Fitting a Minibinder to an SRPBCC Family Protein

A surface that mixes aromatic rings, exposed loop backbone and charged side chains sets a binder competing demands. Nonpolar atoms must be covered without leaving polar groups cut off from both water and partners. Such a site, on an SRPBCC family protein from Actinomycetota, was the target of an 87-residue minibinder. All structures and binding effects described here were predicted, and none was measured.

The target sequence, possibly one domain of the protein, was: MTDPGSHGGTGSHDGAGSYDGTLERTATGGTIRFERHLRFPVAAVWDAITNPERLADWWLPFDADITVDLREGGEMVFTSRSGEPGPMSATVLRVEAPVLFEHTHIVAGSTLLWELEAADDGCVLRLTQHVDDVAAAVDGCWVVGLHTSLARLAPALSGSPVPWDWDAFAAARVHYAAIGAAAAEPGS

The starting binder was: MEEISDTEIENQYSYYINIFLSFLRYLIRKIKNGEDVEEDPEDVIEILAKLAKKADKKGRREFKEILTEYIDDFGADDYAFYLEELD

The two are predicted to dock like this:
């Protein structure tokens, strides 16, 4: 007896199931996908994911100065205020304001694609990460990091940013390790 | 488009090692305070041991310092192997 968990079952909560990223192996690596339903307009969510002053509120587990040249070929630079890690950069690949933003990741060979869709009461955000190795993305904290960062987005949008939550990070690591192990089994 | 340099790769691994070092410090602090943790610090130590080999010298030194304290505080002598591996 299967319960497909289609989008309507319980309706009353933003449970971990609809909140969690999904992992898919491909012939060349894999994809990690998140879908978040935000009670904020597309324009506000767009600002939160593209404006470095907004990104500083929720994107990283440390305080950083962020710059973004928001155009095809533009550079994104993340500089920790404590001095560690050293500066990291990414390249903007595509921008179709206010609905599509694609850029490289600090992990070589990986890209992030942000897609926004207007909904009756806000915005649907879809984030896709392409990776060369799904197991490395799970083991190395990439998917867990995205999960934990995305949990901070709605508080930031509301003007009440929250600190990085290491308990949520730990719980997500347990969750994604189980998903990664299941995806590796034959027939999955 | 330029090829990613060895220094940029090293910085990328140092970024991840700093995240896991912060997590390890958090887990150790909770255990010392008698609080429950979701993940065993030793699982994080094993991840750090892999990352530290590719990190800069500063990240490796910080990991070795924390690991030394952990071994001493918790009697985790089996993990001393990683200190020698990171010379």
């Amino acid at each position: 007896m299967t319960d497909p968990g289609s989008h309507g079952g319980t309706g009353s909560h933003d449970g971990a199931g609809s909140y969690d990223g999904t992992l898919e192996r491909t012939a060349t690596g894999g994809t990690i996908r998140f879908e978040r339903h935000l009670r904020f307009p597309v324009a506000a969510v767009w600002d939160a994911i593209t404006n470095p002053e907004r990104l500083a509120d929720w994107w990283l587990p440390f305080d950083a100065d962020i710059t973004v040249d928001l155009r095809e070929g533009g550079e994104m630079v993340f500089t920790s205020r404590s001095g560690e890690p050293g500066p990291m950069s990414a390249t903007v690949l595509r921008v179709e304001a206010p609905v599509l933003f694609e850029h490289t990741h600090i992990v070589a060979g990986s890209t992030l694609l942000w897609e926004l869709e207007a909904a009756d009461d806000g915005c649907v955000l879809r984030l896709t990460q392409h990776v060369d190795d799904v197991a490395a993305a799970v083991d190395g904290c990439w998917v867990v990091g995205l999960h934990t960062s995305l949990a901070r987005l709605a508080p930031a949008l509301s003007g009440s940013p929250v600190p990085w939550d290491w308990d949520a990070f730990a719980a997500a690591r347990v969750h994604y390790a189980a998903i990664g192990a299941a995806a590796a089994e034959p027939g999955s | 488009m330029e090829e990613i340099s060895d220094t940029e790769i090293e910085n990328q691994y140092s970024y991840y090692i700093n995240i896991f070092l912060s997590f390890l410090r958090y887990l150790i602090r909770k255990i010392k305070n008698g609080e429950d943790v979701e993940e065993d610090p030793e699982d994080v130590i094993e991840i750090l041991a892999k990352l530290a080999k590719k990190a800069d010298k500063k990240g490796r030194r910080e990991f070795k310092e924390i690991l030394t304290e952990y071994i001493d505080d918790f009697g985790a002598d089996d993990y001393a192997f990683y200190l020698e591996e990171l010379d």

The binder's first helix supplied most of the interface, running from the target loop around Ile106 to the target helix bearing Trp166 and Phe169. Each mutant was made from, and compared with, the best design so far, called the template.

The change Y15D replaced a first-helix tyrosine that lay against target Phe62, Pro85 and Ile106. Predicted affinity increased, and the mutant became the template. Asp15 only grazed target Ile106 and Val107, but the binder shifted, bringing its Tyr13 to target Ala136, Phe20 to Phe169, and Lys50 into a salt bridge with Asp139, while its Lys58 left Glu84. The gain probably owed more to this new seating than to contacts made by the aspartate.

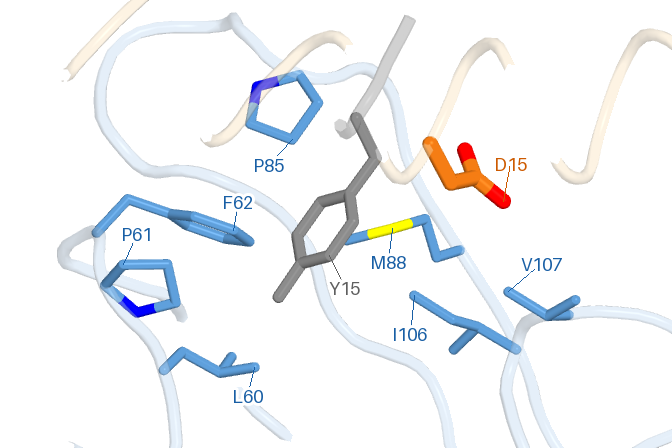
Y15D, with the old side chain in gray, the new one in orange, and target residues including Phe62, Pro85 and Ile106 in blue. These views use one predicted model apiece and draw its polar contacts as dashes; the text counts only contacts that most of the models share.

In E8R+Y13V+S22D+F23L, all the changes fell on the first helix. Glu8 had touched target Ala108; Tyr13, Ala136 and Asp139; Ser22, Trp166; and Phe23, Trp166, Phe169 and Ala170. Against the template, the mutant ranked far lower for predicted binding. Arg8 and Asp22 kept their partners, but Val13 lost steady contact and Leu23 no longer reached Ala170. Lost aromatic surface or a carboxylate beside Trp166 could have been responsible.

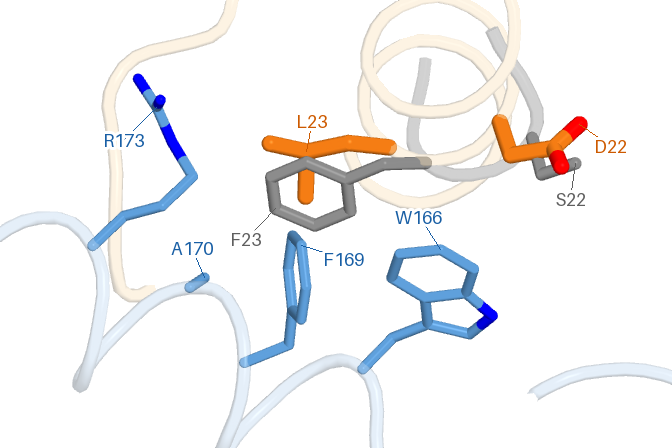
F23L and S22D beside target Trp166, Phe169, Ala170 and Arg173.

F23N alone removed the binder ring that rested on target Trp166, Phe169 and Ala170. When it was introduced, binding was predicted to weaken greatly. No reliable bound arrangement emerged, suggesting that a small polar amide could not replace a phenyl ring on this nonpolar patch.

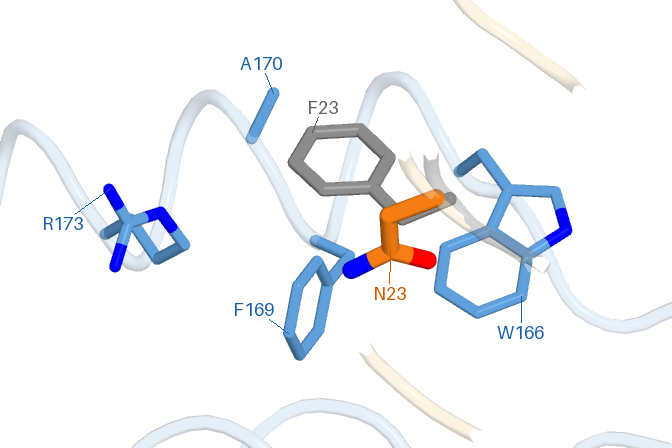
F23N laid onto the template's pose, with target Trp166, Phe169, Ala170 and Arg173.

E38D shortened an acidic binder loop residue that touched target Ala170. The outcome was no real change in computed binding, and the template was kept. Asp38 just brushed target Asp167 and Ala170, so the longer side chain's contact had apparently counted for little.

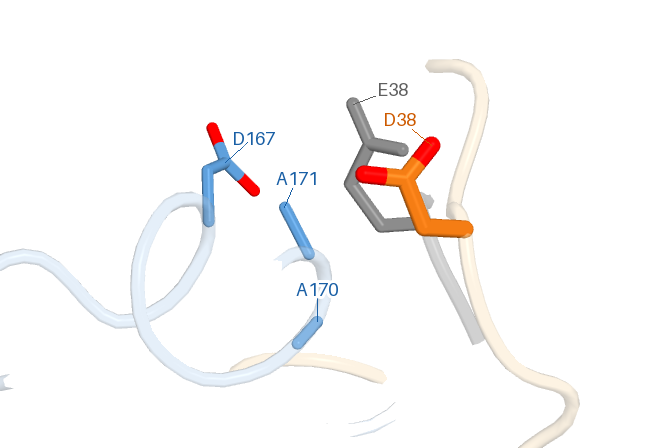
E38D near target Asp167, Ala170 and Ala171.

Y16M+F20L+F23N+L48A combined the asparagine at position 23 with other changes. Binder Tyr16 had touched target Val107 and hydrogen-bonded to Trp142, Phe20 had covered Gly140, Cys141 and Phe169, and second-helix Leu48 had no lasting target contact. The binder ended up with much worse predicted binding and could not be placed with confidence. Since F23N had been so damaging alone, the other changes could not be judged.

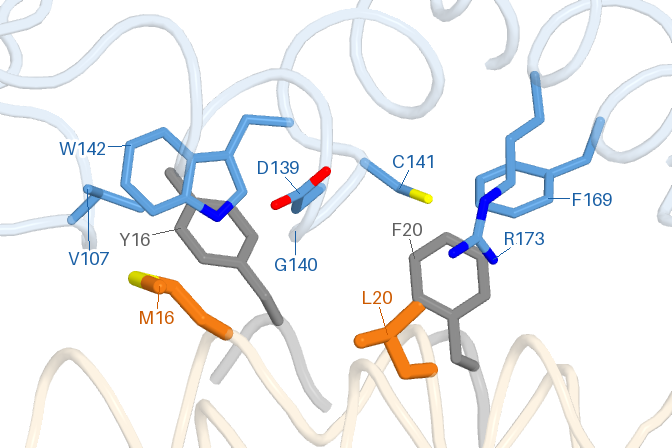
Y16M and F20L with target Val107, Cys141, Trp142 and Phe169.

S22E+F23M+I47K+K50R altered binder Ser22 and Phe23, both against target Trp166, and two second-helix residues. Of these, Ile47 had skimmed target Asp139 and Arg173, and Lys50 had paired with Asp139. The computed verdict was a large loss. There was no dependable complex to inspect, and although removal of the Phe23 ring was again a suspect, its effect was not isolated.

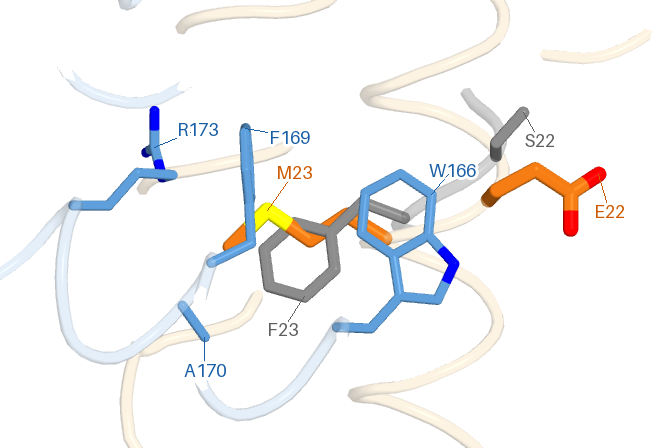
F23M and S22E with target Trp166, Phe169, Ala170 and Arg173.

K50Y exchanged the binder lysine that bridged to target Asp139 for a neutral aromatic residue. Predicted affinity fell sharply relative to the template, and the binder's position became uncertain. Either the charge pair mattered in this seating or the bulky ring fitted poorly.

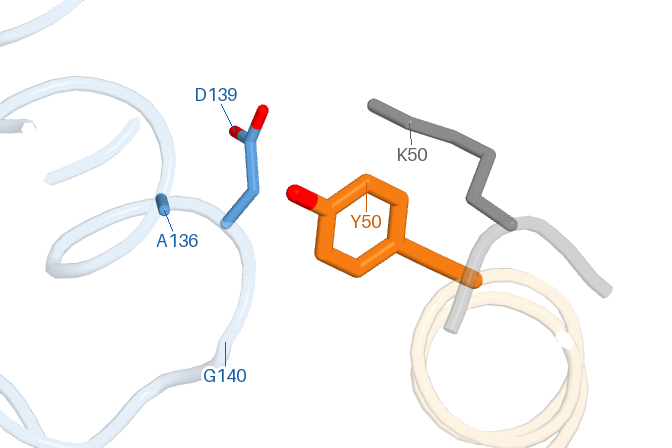
K50Y near target Ala136, Asp139 and Gly140.

L51N changed the neighboring binder leucine, which also leaned on target Asp139. Compared with the template, it ranked lower for predicted binding. Asn51 still met Asp139, but the binder moved, losing the contacts of its Gln12 with target Val107 and its Tyr13 with Ala136, along with a hydrogen bond to the Ala108 backbone. The nonpolar leucine may have helped hold the helices in position.

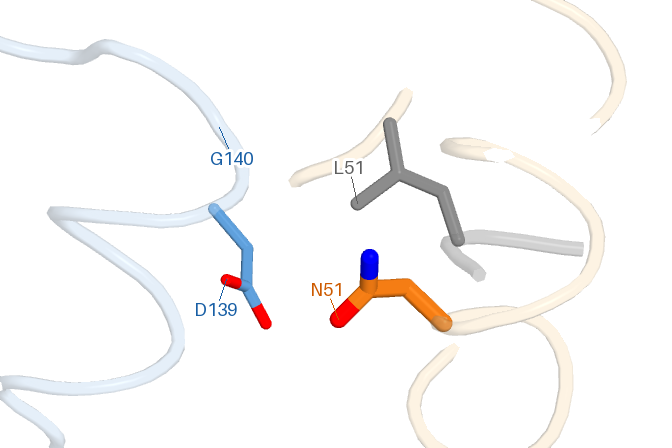
L51N beside target Asp139 and Gly140.

Q12E put a charge on a first-helix residue that touched target Val107 and Ala108 and hydrogen-bonded to the Ala108 backbone. With this change, binding was expected to stay about the same, and the template stood. Glu12 retained only its contact with Ala108, while a shift brought binder Ile19 against target Trp164. The gains and losses may have balanced.

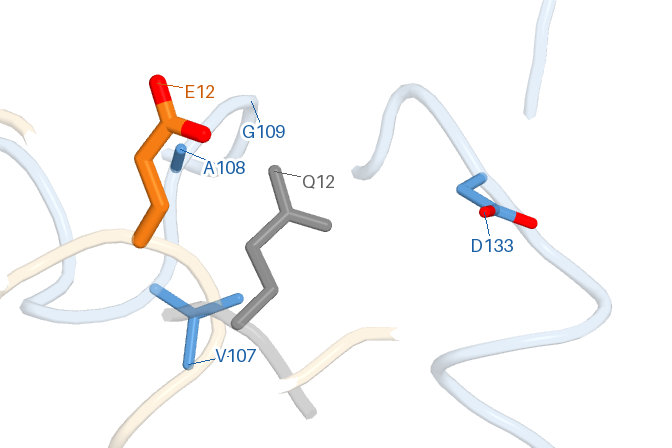
Q12E with target Val107, Ala108, Gly109 and Asp133.

Q12E+D15W+N18M+Y26H repeated that change with others along the same helix. Asp15 had been at the fringe of target Ile106 and Val107, Asn18 had scarcely reached Pro85, and Tyr26 had lain on Trp166 and Asp167, hydrogen-bonding to the latter. The outcome was a large gain in predicted binding, and all four changes entered the template.

In the shifted complex, binder Trp15 met target Phe62, Pro85 and Met88 and hydrogen-bonded to the Gly86 backbone. Met18 also covered Phe62 and Pro85, His26 preserved the bond to Asp167, and Glu12 lightly touched Val107. Better burial of the nonpolar loop residues was a plausible cause, though no single change could be credited. The salt bridge from binder Lys50 to target Asp139 disappeared, so it was not needed in every seating.

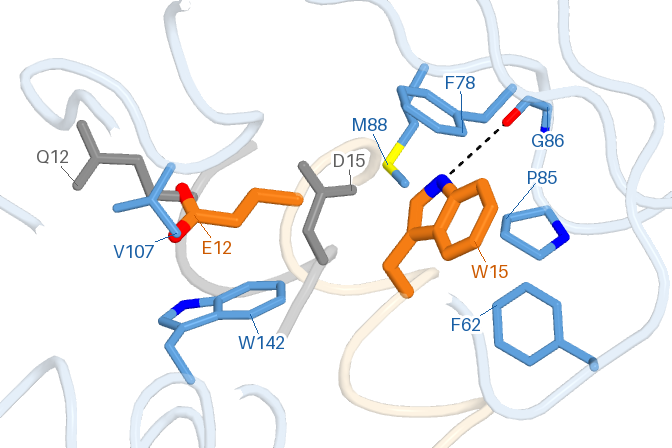
D15W and Q12E with target Phe62, Pro85, Gly86, Met88 and Val107.

E38D was then made in the new template, where binder Glu38 still touched target Ala170. The mutant ended up binding about as well as before in the prediction and was not kept. Asp38 made only glancing contacts along the target helix from Asp167 to Val174, again suggesting that either acid would serve.

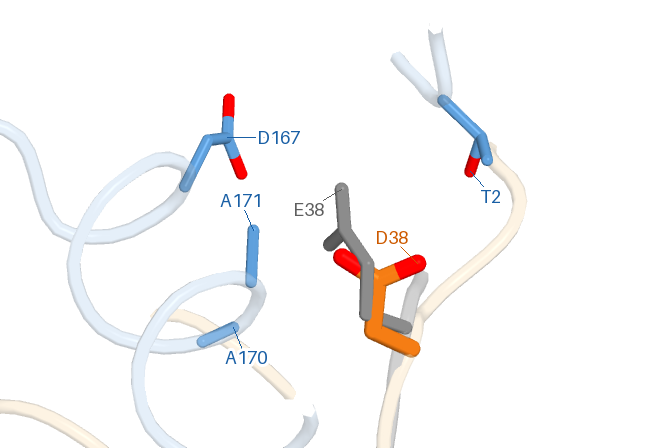
E38D with target Thr2, Asp167, Ala170 and Ala171.

Y16Q replaced the binder tyrosine that now lay on target Gly140 and Trp142 and hydrogen-bonded to the latter. The predicted verdict was a gain, and this mutant became the template. Gln16 settled against target Cys141 and Trp142 without that hydrogen bond. A slimmer, more flexible side chain may have fitted more easily, but the contacts did not clearly explain the improvement.

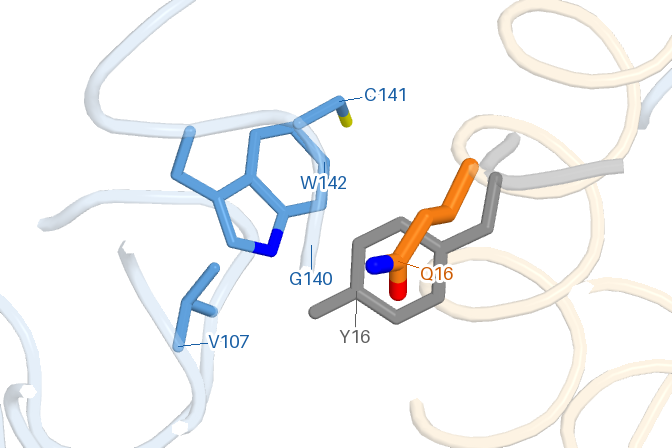
Y16Q beside target Val107, Gly140, Cys141 and Trp142.

S5E added a charge to the binder's opening loop, where the serine had no regular target partner. Predicted affinity matched that of the template, which was retained. Glu5 likewise made no lasting contact, the probable reason it mattered so little.

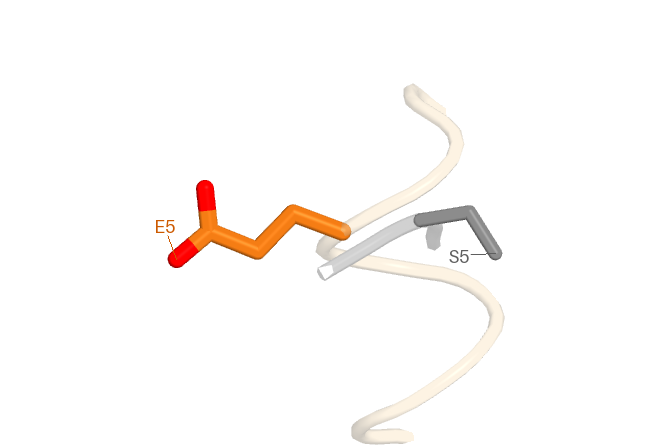
S5E, with no target residue close enough to be drawn.

I19V trimmed a first-helix residue lodged among target Phe62, Cys141, Trp166 and Phe169. The mutant ranked about equally with the template for modelled binding and was not adopted. Val19 lost Phe62 but kept the rest, so a smaller branched hydrocarbon seemed sufficient.

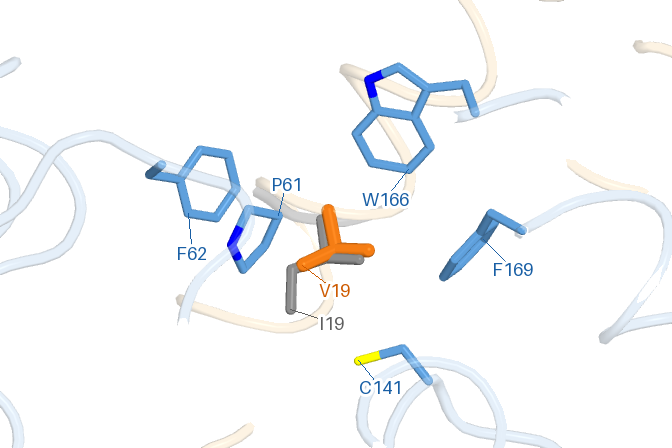
I19V among target Pro61, Phe62, Cys141, Trp166 and Phe169.

W15T+M18W+I19V+H26G joined that valine to changes on either side. In this template, binder Trp15 contacted target Leu60, Phe62, Phe78, Ser80, Pro85, Met88 and Ile106 and bonded to the Gly86 backbone. Met18 covered Phe62 and Pro85, and His26 engaged Trp166 and Asp167. The outcome was a loss of predicted binding.

The binder shifted, with Thr15 reaching only target Met88 and Ile106, Val19 only Trp166 and Phe169, and Gly26 nothing consistently. Trp18 spread over target Pro61, Phe62, Glu84 and Pro85, but apparently did not compensate. Because I19V had been neutral alone, the other changes were likelier causes, including a glycine that could have loosened the helix.

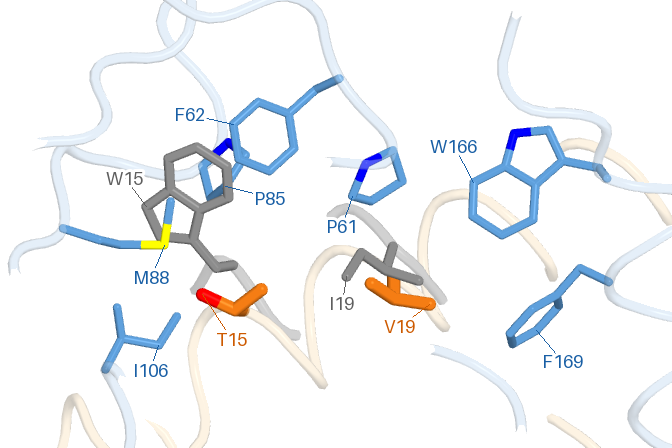
W15T and I19V with target Phe62, Pro85, Met88, Ile106, Trp166 and Phe169.

R61Y replaced an arginine on the binder's third helix that had no persistent target contact. With the tyrosine introduced, binding was predicted to remain much the same, and the template was unchanged. Tyr61 found no partner either, consistent with a position outside the interface.

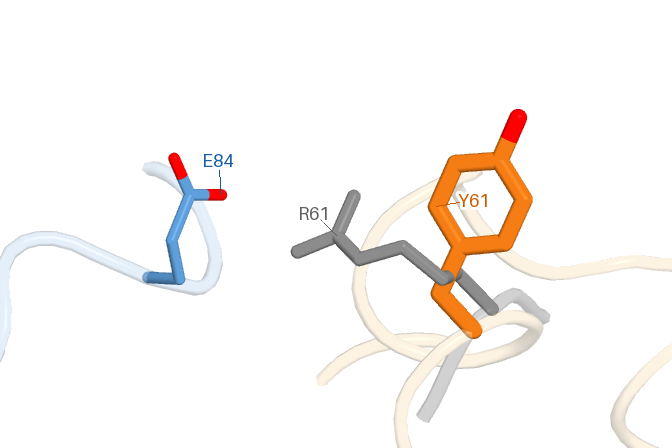
R61Y with target Glu84.

I4K placed a lysine in the binder's opening loop, where isoleucine had touched target Ala108. The binder ended up with about the same computed affinity, and the change was not carried forward. Lys4 kept that contact and hydrogen-bonded to the backbone of target Ile106, while binder Trp15 lost touch with Ile106. The new bond may have done little more than replace one to water.

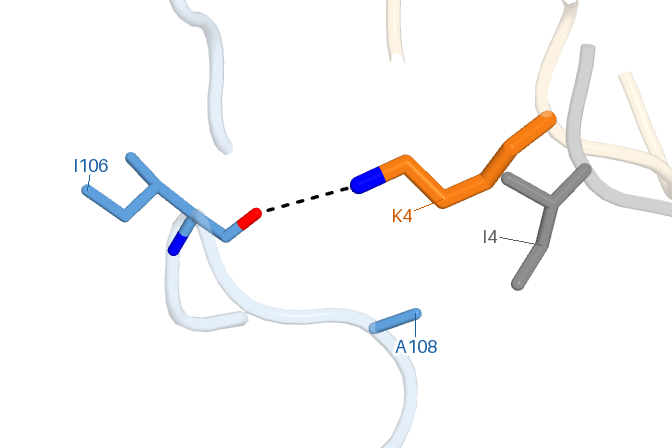
I4K beside target Ile106 and Ala108.

The best design overall was the template established by Y16Q. It differed from the start by Q12E+Y15W+Y16Q+N18M+Y26H and was predicted to bind far better, with a confidently modelled interface.

Its sequence was: MEEISDTEIENEYSWQIMIFLSFLRHLIRKIKNGEDVEEDPEDVIEILAKLAKKADKKGRREFKEILTEYIDDFGADDYAFYLEELD

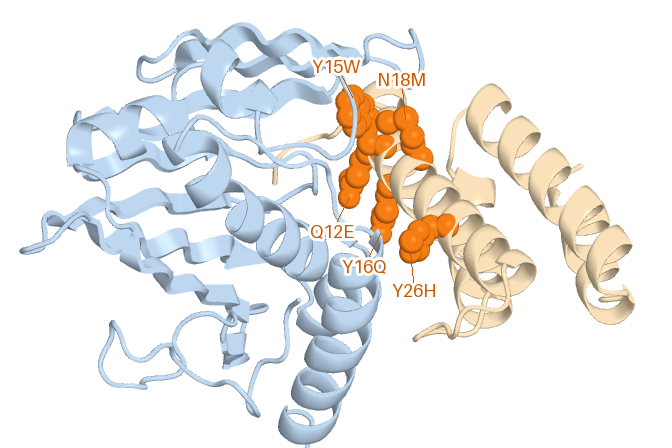
The whole final complex, with the target in pale blue, the binder in pale orange, and side chains that differ from the start as orange spheres.

The predictions favored a binder helix with two aromatic anchors: Trp15 among target Phe62, Pro85 and Met88, bonded to the Gly86 backbone, and Phe23 on target Trp166, Phe169, Ala170 and Arg173. Between them lay the binder's nonpolar Met18, Phe20, and either isoleucine or valine at position 19, while glutamine was preferred to tyrosine at position 16. Polar links flanked this core, from binder Glu12 to the target's Ala108 backbone, His26 and Lys30 to Asp167, Glu39 to Arg173, and Lys58 to Glu84. Support for Phe23 and Gln16 came from single changes, whereas Trp15, Met18 and His26 were favored only as part of a group.

The predictions argued against asparagine at binder position 23, and every mutant lacking that phenyl ring fared much worse. They also disfavored tyrosine at 50 and asparagine at 51, at least in the earlier seating, and the combination that shrank positions 15 and 26 while enlarging 18. The changes tried at peripheral positions 4, 5, 38 and 61 offered no predicted advantage.